The target is a PTS EIIA type-1 domain-containing protein from Suicoccus acidiformans.

Target sequence: MISMNIFKNFFNNIAKKENEDCIVYSPANGDILDLKNVSDEVFASETMGKGIAIIPKEGSVHAPFDGQVMTIFPTGHAIGVKNSMGVELLIHIGINSVELGGEGFKVLVKEGERINQGQKLIEFSISTLIENNLDPTIMIVVTNTDNFSNIKQIDNEQTEIGAELLFLRRRE

Starting minibinder: MRPYRVTRPVREPNRLYPISAERGGKPLYAPVIVRGGRPTLFVADSLDDEEVEALLEEFERLVDELQ

The predicted pose of the binder on its target:
């Protein structure tokens, strides 16, 4: 005997799958900053894509989802990652931080490596950036922004590694 | 950062490409982002004209590969 309860659960599960957002989890502990308020105009104008920023409290960047490392800048200030849902992110640590030539950055993963959500990717020194008069803000940018019909950010003042951060809906 | 664009489209509609170049023994790194088939190079504000030119040469090479 098939109950209406079983039928209703089956139907609800199908509807959930079709409406499920792609989720980006926070790669860092810190204060949320709207990307438009970052002090570098290229990031703030969303020329590189839509995203969010984090003013870090701690010097580490963690995998924002299960996925794969696409690219690592040899200076360690930026890393590109992707997941199976097609989300491509650039995580850029600090403003003008490429100028440090790798000072204060330690990359813990390799290009092409599979990564698990929450896995530490990069250690960096906030004090090194500050001592060199650089803004340590982390920019998280969806570089394939145009593949998504909607990108929403969490409405919070602070975030922690592993907290939900961005919700993306694929374009049909 | 400073953006540099080319007018010719590429087949890869959306992707991040890191590029590297060298000037005077100094390594240079910059991202290229393809958005809607249109590649843009983003260079650090501190780079002088010769350093930018080195990255622009590598950028043009990448764009030719992607066509």

All structures and binding effects here are computed estimates that would need confirming at the bench.

## Design 1: positions 35 and 45

The starting binder, our first parent, receives p.Arg35Leu and p.Asp45His. Its Arg35 forms a salt bridge with target Asp146 and hydrogen-bonds to the backbone of target Glu46 and Thr47, while its Asp45 sits near the like-charged target Asp40.

Relative to the parent, the pair greatly weakens the predicted association and is dropped. Leu35 only packs against Asp146, and His45 hydrogen-bonds to target Glu41. Removing a possible repulsion at 45 apparently cannot make up for losing arginine's charge and hydrogen bonds.

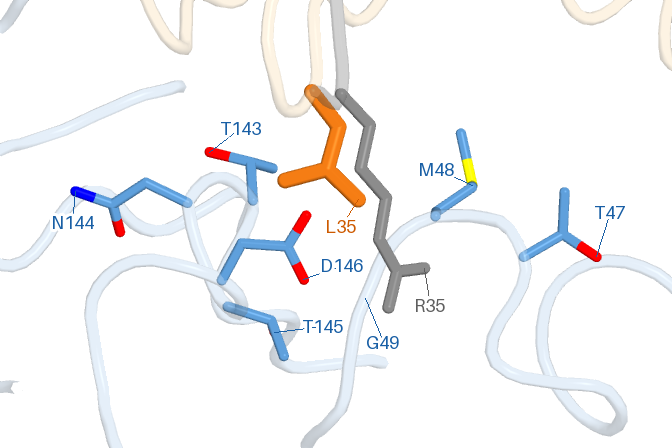
The p.Arg35Leu site near target Thr47 and Asp146, with the old side chain gray, the new one orange and target residues blue. In every panel, a dashed line is a polar contact in that particular model; some don't hold up in repeat predictions, and the text doesn't count them.

## Design 2: positions 35 and 42

Here p.Arg35Met is combined with p.Phe42His. Binder Arg35 makes the polar contacts just described, and binder Phe42 rests on target Val42, Thr47 and Met48.

Per the model, this probably lowers affinity a great deal, so the parent stays. No reliable binding geometry emerges, which leaves no new contacts to inspect. Losing a salt bridge while making a hydrophobic contact more polar is a plausible cause.

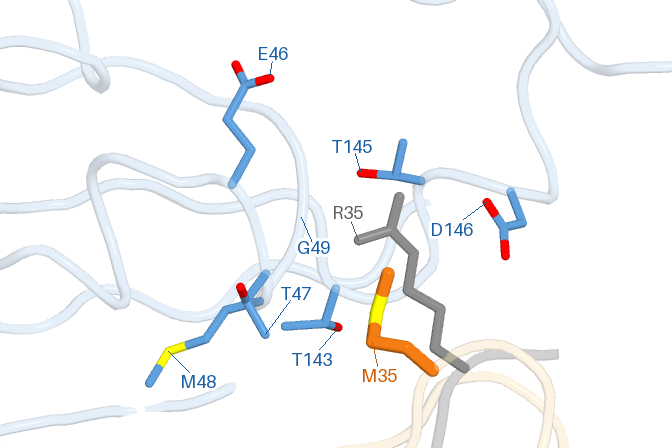
The p.Arg35Met site with target Glu46, Thr47 and Asp146.

## Design 3: positions 36 and 45

The replacements p.Gly36Ala and p.Asp45Glu both fall in binder loops. Gly36 only grazes target Asp146, and Asp45 lies near target Asp40.

Carrying both, the modelled complex appears less stable than the parent's, and neither is kept. Ala36 still just grazes Asp146, and Glu45 brushes target Asn96. Binder Ile33 picks up target Thr143, while binder Arg35 stops packing on Asp146. These small shifts do not clearly explain the loss.

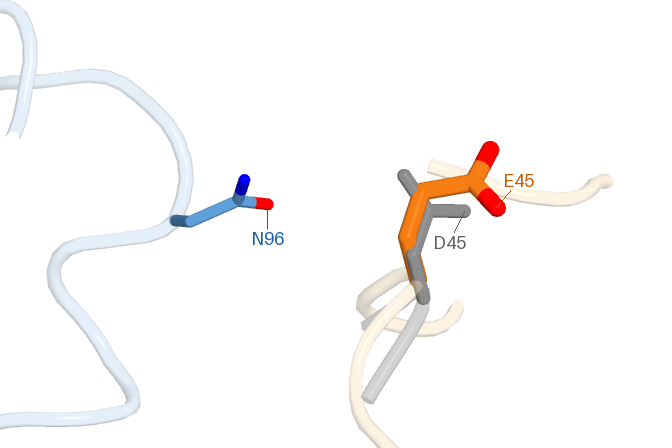
The p.Asp45Glu site beside target Asn96.

## Design 4: positions 15 and 31

This design makes p.Arg15Gln and p.Pro31Lys, both in strands. Binder Arg15 is close to the like-charged target Lys82, and binder Pro31 packs on target Phe73.

The predicted consequence for complex formation is a large loss, and the pair is discarded. The binder finds no dependable placement. Lysine would bring a charge toward a largely nonpolar patch around target Phe73, a likely problem, though a contribution from Gln15 cannot be excluded.

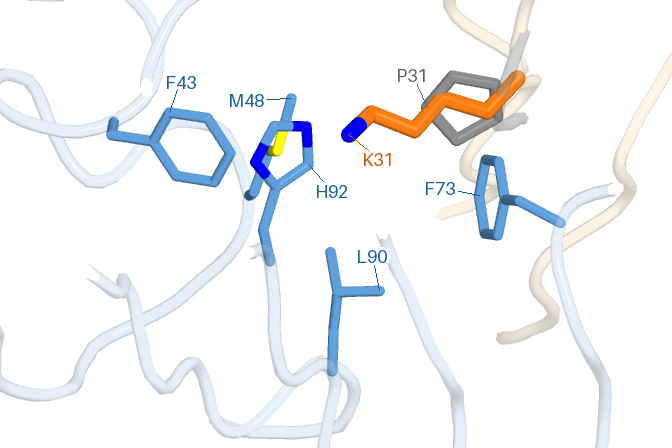
The p.Pro31Lys site with target Met48, Phe73 and Leu90.

## Design 5: positions 30 and 31

Next come p.Ala30Gly and p.Pro31Met. Binder Ala30 has only marginal contact with target Phe73, the ring on which binder Pro31 rests.

The pair is worth a look because it improves predicted binding, and it becomes the parent. Gly30 remains peripheral, but Met31 reaches target Met48 and Leu90 as well as Phe73. Binder Leu16 also gains contact with Phe73, while binder Arg35 loses its packing on target Asp146. A long, flexible, nonpolar side chain probably fills this patch better than proline, although the two replacements are not tested separately.

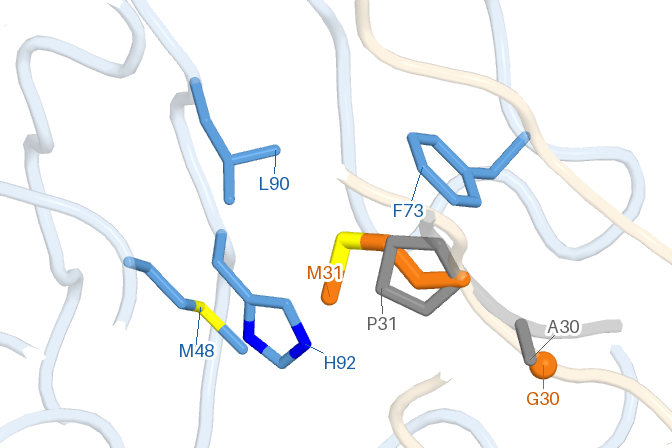
The p.Pro31Met and p.Ala30Gly sites with target Met48, Phe73, Leu90 and His92.

## Design 6: positions 16 and 29

The replacements are p.Leu16Glu and p.Tyr29His. Binder Leu16 packs on target Phe73 and Leu90, with a backbone hydrogen bond to target Thr71. Binder Tyr29 lies against target Pro74, Thr75 and Val98.

Compared with the parent, this binder shows a large loss of predicted affinity and is set aside. It docks differently, with Glu16 hydrogen-bonding to target His77 and His92, and His29 on target Thr47. A carboxylate presumably suits the old hydrophobic site poorly, which may drive the rearrangement.

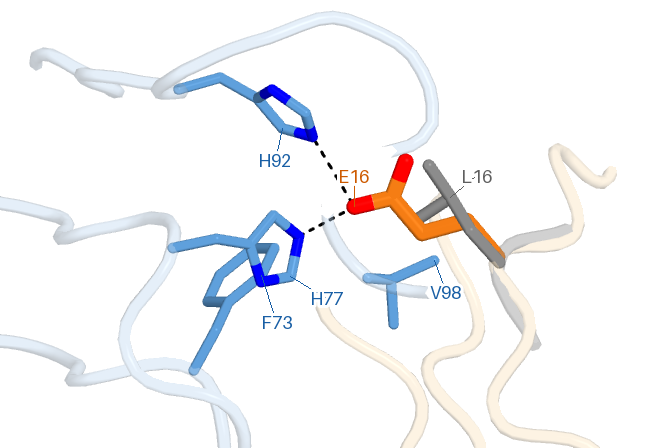
The p.Leu16Glu site with target Phe73, His77, His92 and Val98, showing the old binder laid onto the new pose.

## Design 7: position 16

Here p.Leu16Ile is made alone, at the binder residue that contacts target Thr71, Phe73 and Leu90.

Relative to the parent, it strengthens the predicted association and is carried forward. Ile16 keeps the backbone hydrogen bond and the packing, and adds target Thr143. The gain belongs to this one replacement, and since size and hydrophobicity hardly change, shape is the likely reason. Beta-branched residues also tend to suit strands.

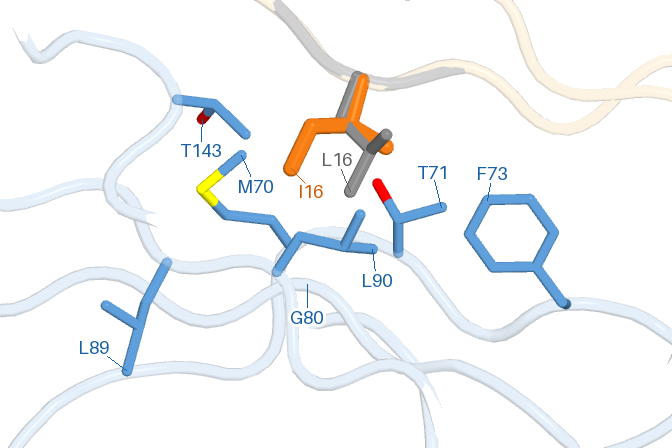
The p.Leu16Ile site with target Thr71, Phe73, Leu90 and Thr143.

## Design 8: positions 17 and 53

This design pairs p.Tyr17Arg with p.Glu53Asp. Binder Tyr17 only skims target Phe73, and Glu53, in the binder's helix, has no persistent target contact.

Per the model, the pair probably boosts affinity, and it joins the parent. Arg17 and Asp53 are no more engaged than their predecessors. Neighboring Ile16 trades its backbone hydrogen bond to target Thr71 for packing on that residue. The contacts offer no clear explanation for the gain.

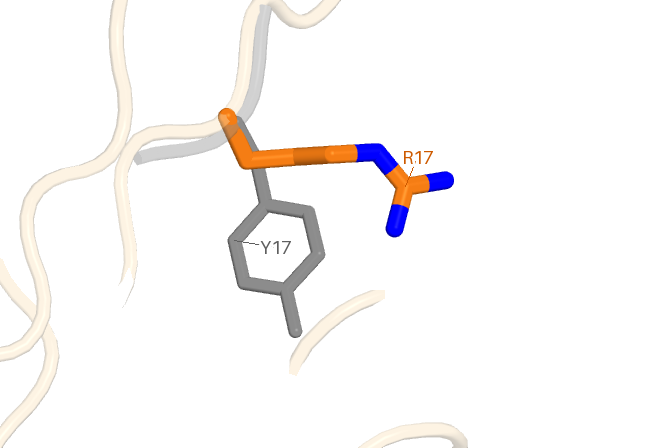
The p.Tyr17Arg site, with no target residue close enough to be drawn.

## Design 9: positions 1 and 35

Now p.Met1Ala accompanies p.Arg35Asn. Binder Met1 packs on target Val42, Phe43 and Met48, and its backbone hydrogen-bonds to target Asp40. Binder Arg35 links to target Glu46, Thr47 and Asp146.

With these replacements, the computed complex appears less stable, so the parent stands. Ala1 keeps Asp40 and Val42 but loses Phe43 and Met48. Asn35 merely brushes target Thr143, Asn144 and Asp146. Both side chains seem too short to do the old jobs.

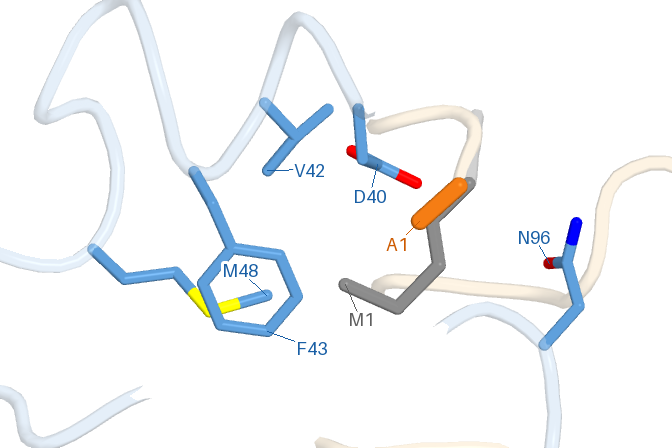
The p.Met1Ala site with target Asp40, Val42, Phe43 and Met48.

## Design 10: positions 16 and 18

The replacements p.Ile16Phe and p.Pro18Asn share a binder strand. Ile16 packs on target Thr71, Phe73, Leu90 and Thr143, and Pro18 on target Phe73 and Pro74.

For complex formation, the prediction is a large loss, and both are rejected. Phe16 gains target Gly80 but gives up Phe73 and Thr143. Asn18 hydrogen-bonds to Thr71 and keeps Phe73, but leaves Pro74. The new polar contact apparently does not offset the disturbed nonpolar fit.

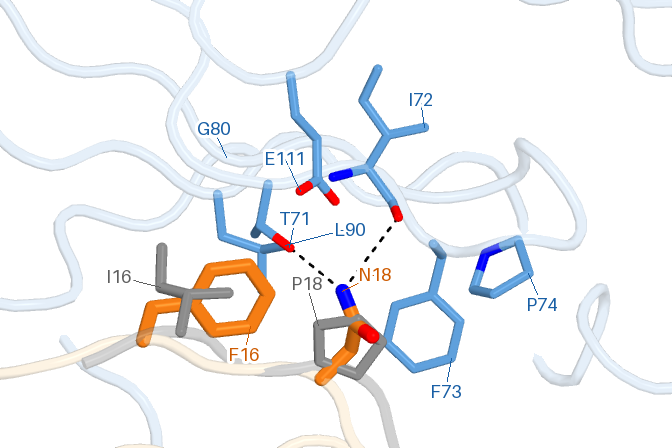
The p.Ile16Phe and p.Pro18Asn sites with target Thr71, Phe73, Pro74, Gly80 and Leu90.

## Design 11: positions 35 and 42

Here p.Arg35Asn comes with p.Phe42Trp. Binder Arg35 holds target Asp146 and the Glu46–Thr47 backbone, and binder Phe42 covers target Val42, Thr47 and Met48.

This pair deserves a look because it severely impairs predicted binding, and it is not kept. Asn35 hydrogen-bonds to Asp146 but loses the salt bridge and backbone bonds. Trp42 touches the same residues as phenylalanine. The drop exceeds that of design 9, which also has Asn35, hinting that the larger ring carries a cost the contacts do not reveal.

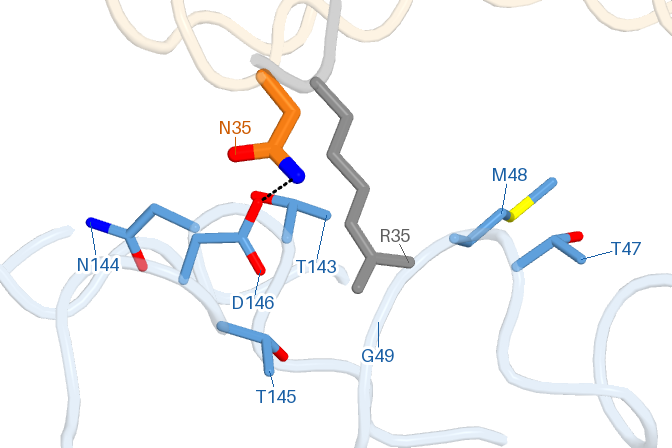
The p.Arg35Asn site with target Thr47, Asn144 and Asp146.

## Design 12: position 18

The sole replacement is p.Pro18Phe, where the binder's proline sits on target Phe73 and Pro74.

Against the parent, this binder shows a loss of predicted affinity, so proline stays. Phe18 spreads over target Thr71, Ile72, Phe73, Ala78 and Leu90. Binder Tyr29 gains Phe73, but binder Ile16 and Met31 both lose it. The bulky ring probably displaces well-fitted neighbors, so more contacts at one position need not improve the whole interface.

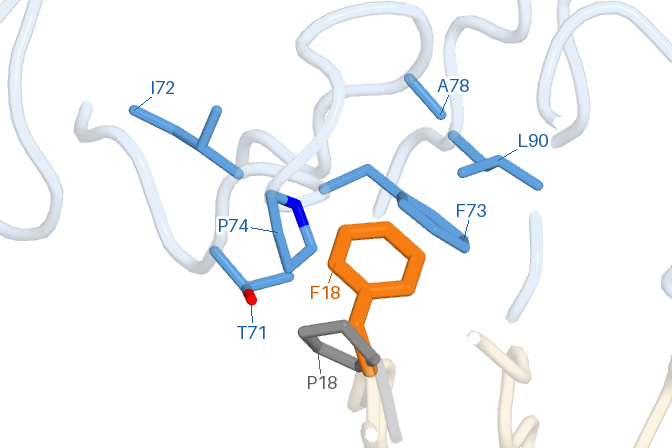
The p.Pro18Phe site with target Thr71, Ile72, Phe73, Ala78 and Leu90.

## Design 13: positions 16 and 44

This design combines p.Ile16Leu with p.Ala44Leu. Binder Ile16 contacts target Thr71, Phe73, Leu90 and Thr143, while binder Ala44 just skirts target Asn96, Val98 and Glu99.

Relative to the parent, the pair weakens the modelled association and is dropped. Leu16 loses Thr143, mirroring design 7. Leu44 packs on the residues alanine skirted, but binder Ser46 loses its hydrogen bond to Glu99. The return to leucine at 16 is the likelier cause, given the earlier isolated comparison.

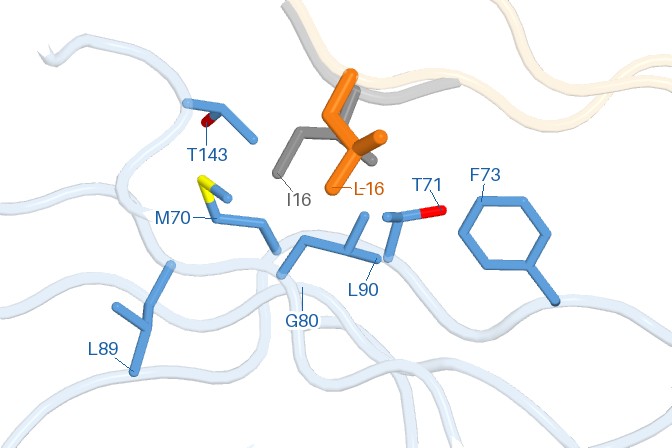
The p.Ile16Leu site with target Thr71, Phe73, Leu90 and Thr143.

## Design 14: positions 29 and 31

The replacements are p.Tyr29His and p.Met31Gln. Binder Tyr29 packs on target Pro74, Thr75 and Val98, and binder Met31 on target Met48, Phe73, Leu90 and His92.

Per the model, they probably lower affinity sharply, and the parent is retained. His29 loses Pro74. Gln31 keeps Phe73 and hydrogen-bonds to target His77 and His92, but abandons Met48 and Leu90. Burying an amide costs its interactions with water, and the new bonds may not repay that and the lost packing.

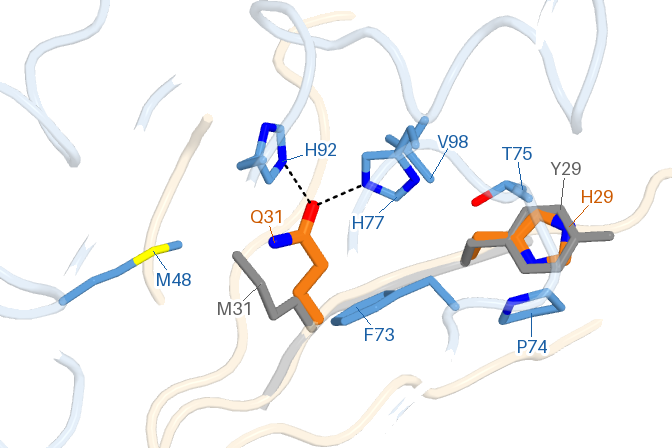
The p.Met31Gln and p.Tyr29His sites with target Met48, Phe73, Pro74, His77 and His92.

## Design 15: positions 1 and 35

Here p.Met1Ala is paired with p.Arg35Leu. Binder Met1 covers target Val42, Phe43 and Met48, and binder Arg35 bonds to target Glu46, Thr47 and Asp146.

Carrying the pair, the predicted complex appears far less stable, and neither is adopted. Ala1 again packs only on Val42, and Leu35 rests on Met48. Design 9 differs only in having Asn35 and loses less, suggesting that this site tolerates a polar residue better than leucine.

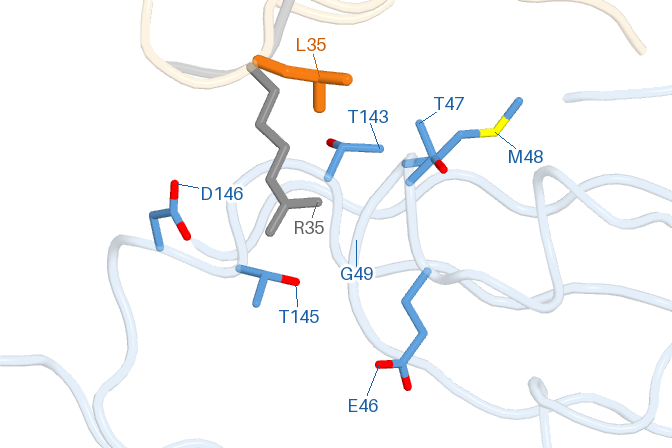
The p.Arg35Leu site with target Glu46, Thr47, Met48 and Asp146.

## Design 16: positions 35 and 44

This design makes p.Arg35His and p.Ala44Val. Binder Arg35 has its salt bridge and backbone bonds, and binder Ala44 sits at the edge of target Asn96, Val98 and Glu99.

The computed effect on complex formation is a loss, so the parent continues. His35 hydrogen-bonds to and packs on target Asp146 but misses the Glu46–Thr47 backbone. Val44 stays marginal, and binder Ile33 shifts from target Met48 to Thr143. Histidine, shorter and usually neutral, probably replaces only part of arginine's role.

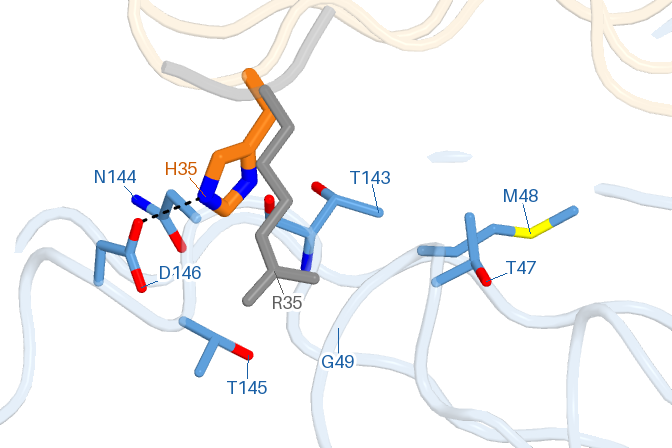
The p.Arg35His site with target Thr47, Asn144 and Asp146.

## Design 17: positions 3 and 44

The replacements are p.Pro3Leu and p.Ala44Leu. Binder Pro3 grazes target Val42, and binder Ala44 lightly contacts target Asn96, Val98 and Glu99.

The pair is worth noting because it leaves predicted binding about the same, and the parent stays. Leu3 only brushes target Thr47. Leu44 packs on Asn96, Val98 and Glu99, and binder Asp45 moves away from target Asp40, but binder Ser46 loses its bond to Glu99. These changes may cancel, which supports Leu16 as the main liability in design 13.

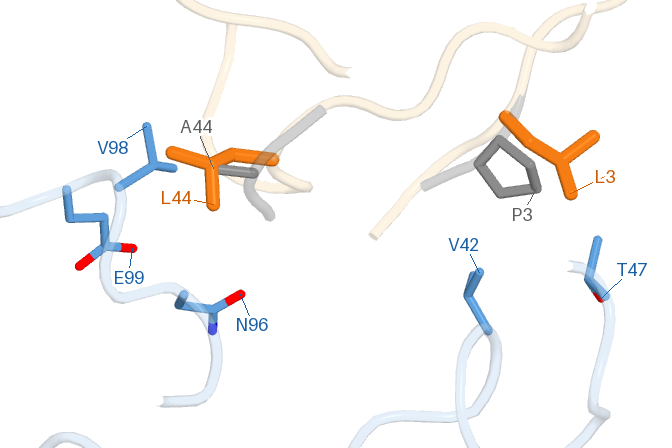
The p.Ala44Leu and p.Pro3Leu sites with target Val42, Thr47, Asn96, Val98 and Glu99.

## What this target wants

The best binder is design 8, carrying p.Leu16Ile, p.Tyr17Arg, p.Ala30Gly, p.Pro31Met and p.Glu53Asp. It is predicted to bind far better than the start, with a confidently modelled interface.

Final sequence: MRPYRVTRPVREPNRIRPISAERGGKPLYGMVIVRGGRPTLFVADSLDDEEVDALLEEFERLVDELQ

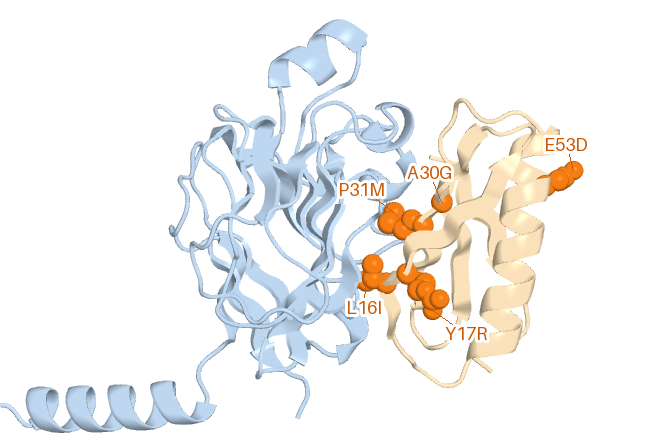
The whole final complex, with the target pale blue, the binder pale orange and side chains that differ from the start as orange spheres.

The predictions favor a closely fitted nonpolar surface around target Phe73 and Leu90: branched isoleucine at binder position 16, compact proline at 18 and flexible methionine at 31, with Tyr29 alongside. Designs with charged or polar residues at these positions, or phenylalanine at 16 or 18, all fare worse. Binder Met1, Ile33 and Phe42 extend the hydrophobic cover over target Met48, with Met1 and Phe42 also reaching target Val42.

At binder position 35, the predictions favor arginine, which reaches both target Asp146 and the Glu46–Thr47 backbone. Every design lacking it loses ground, though each also carries another replacement. Arg17 and Asp53 help as a pair for unclear reasons, and extra bulk at 44 brings no evident benefit. Above all, the models argue against shortening Met1 or Arg35, or trading well-fitted packing for a new hydrogen bond or a larger ring.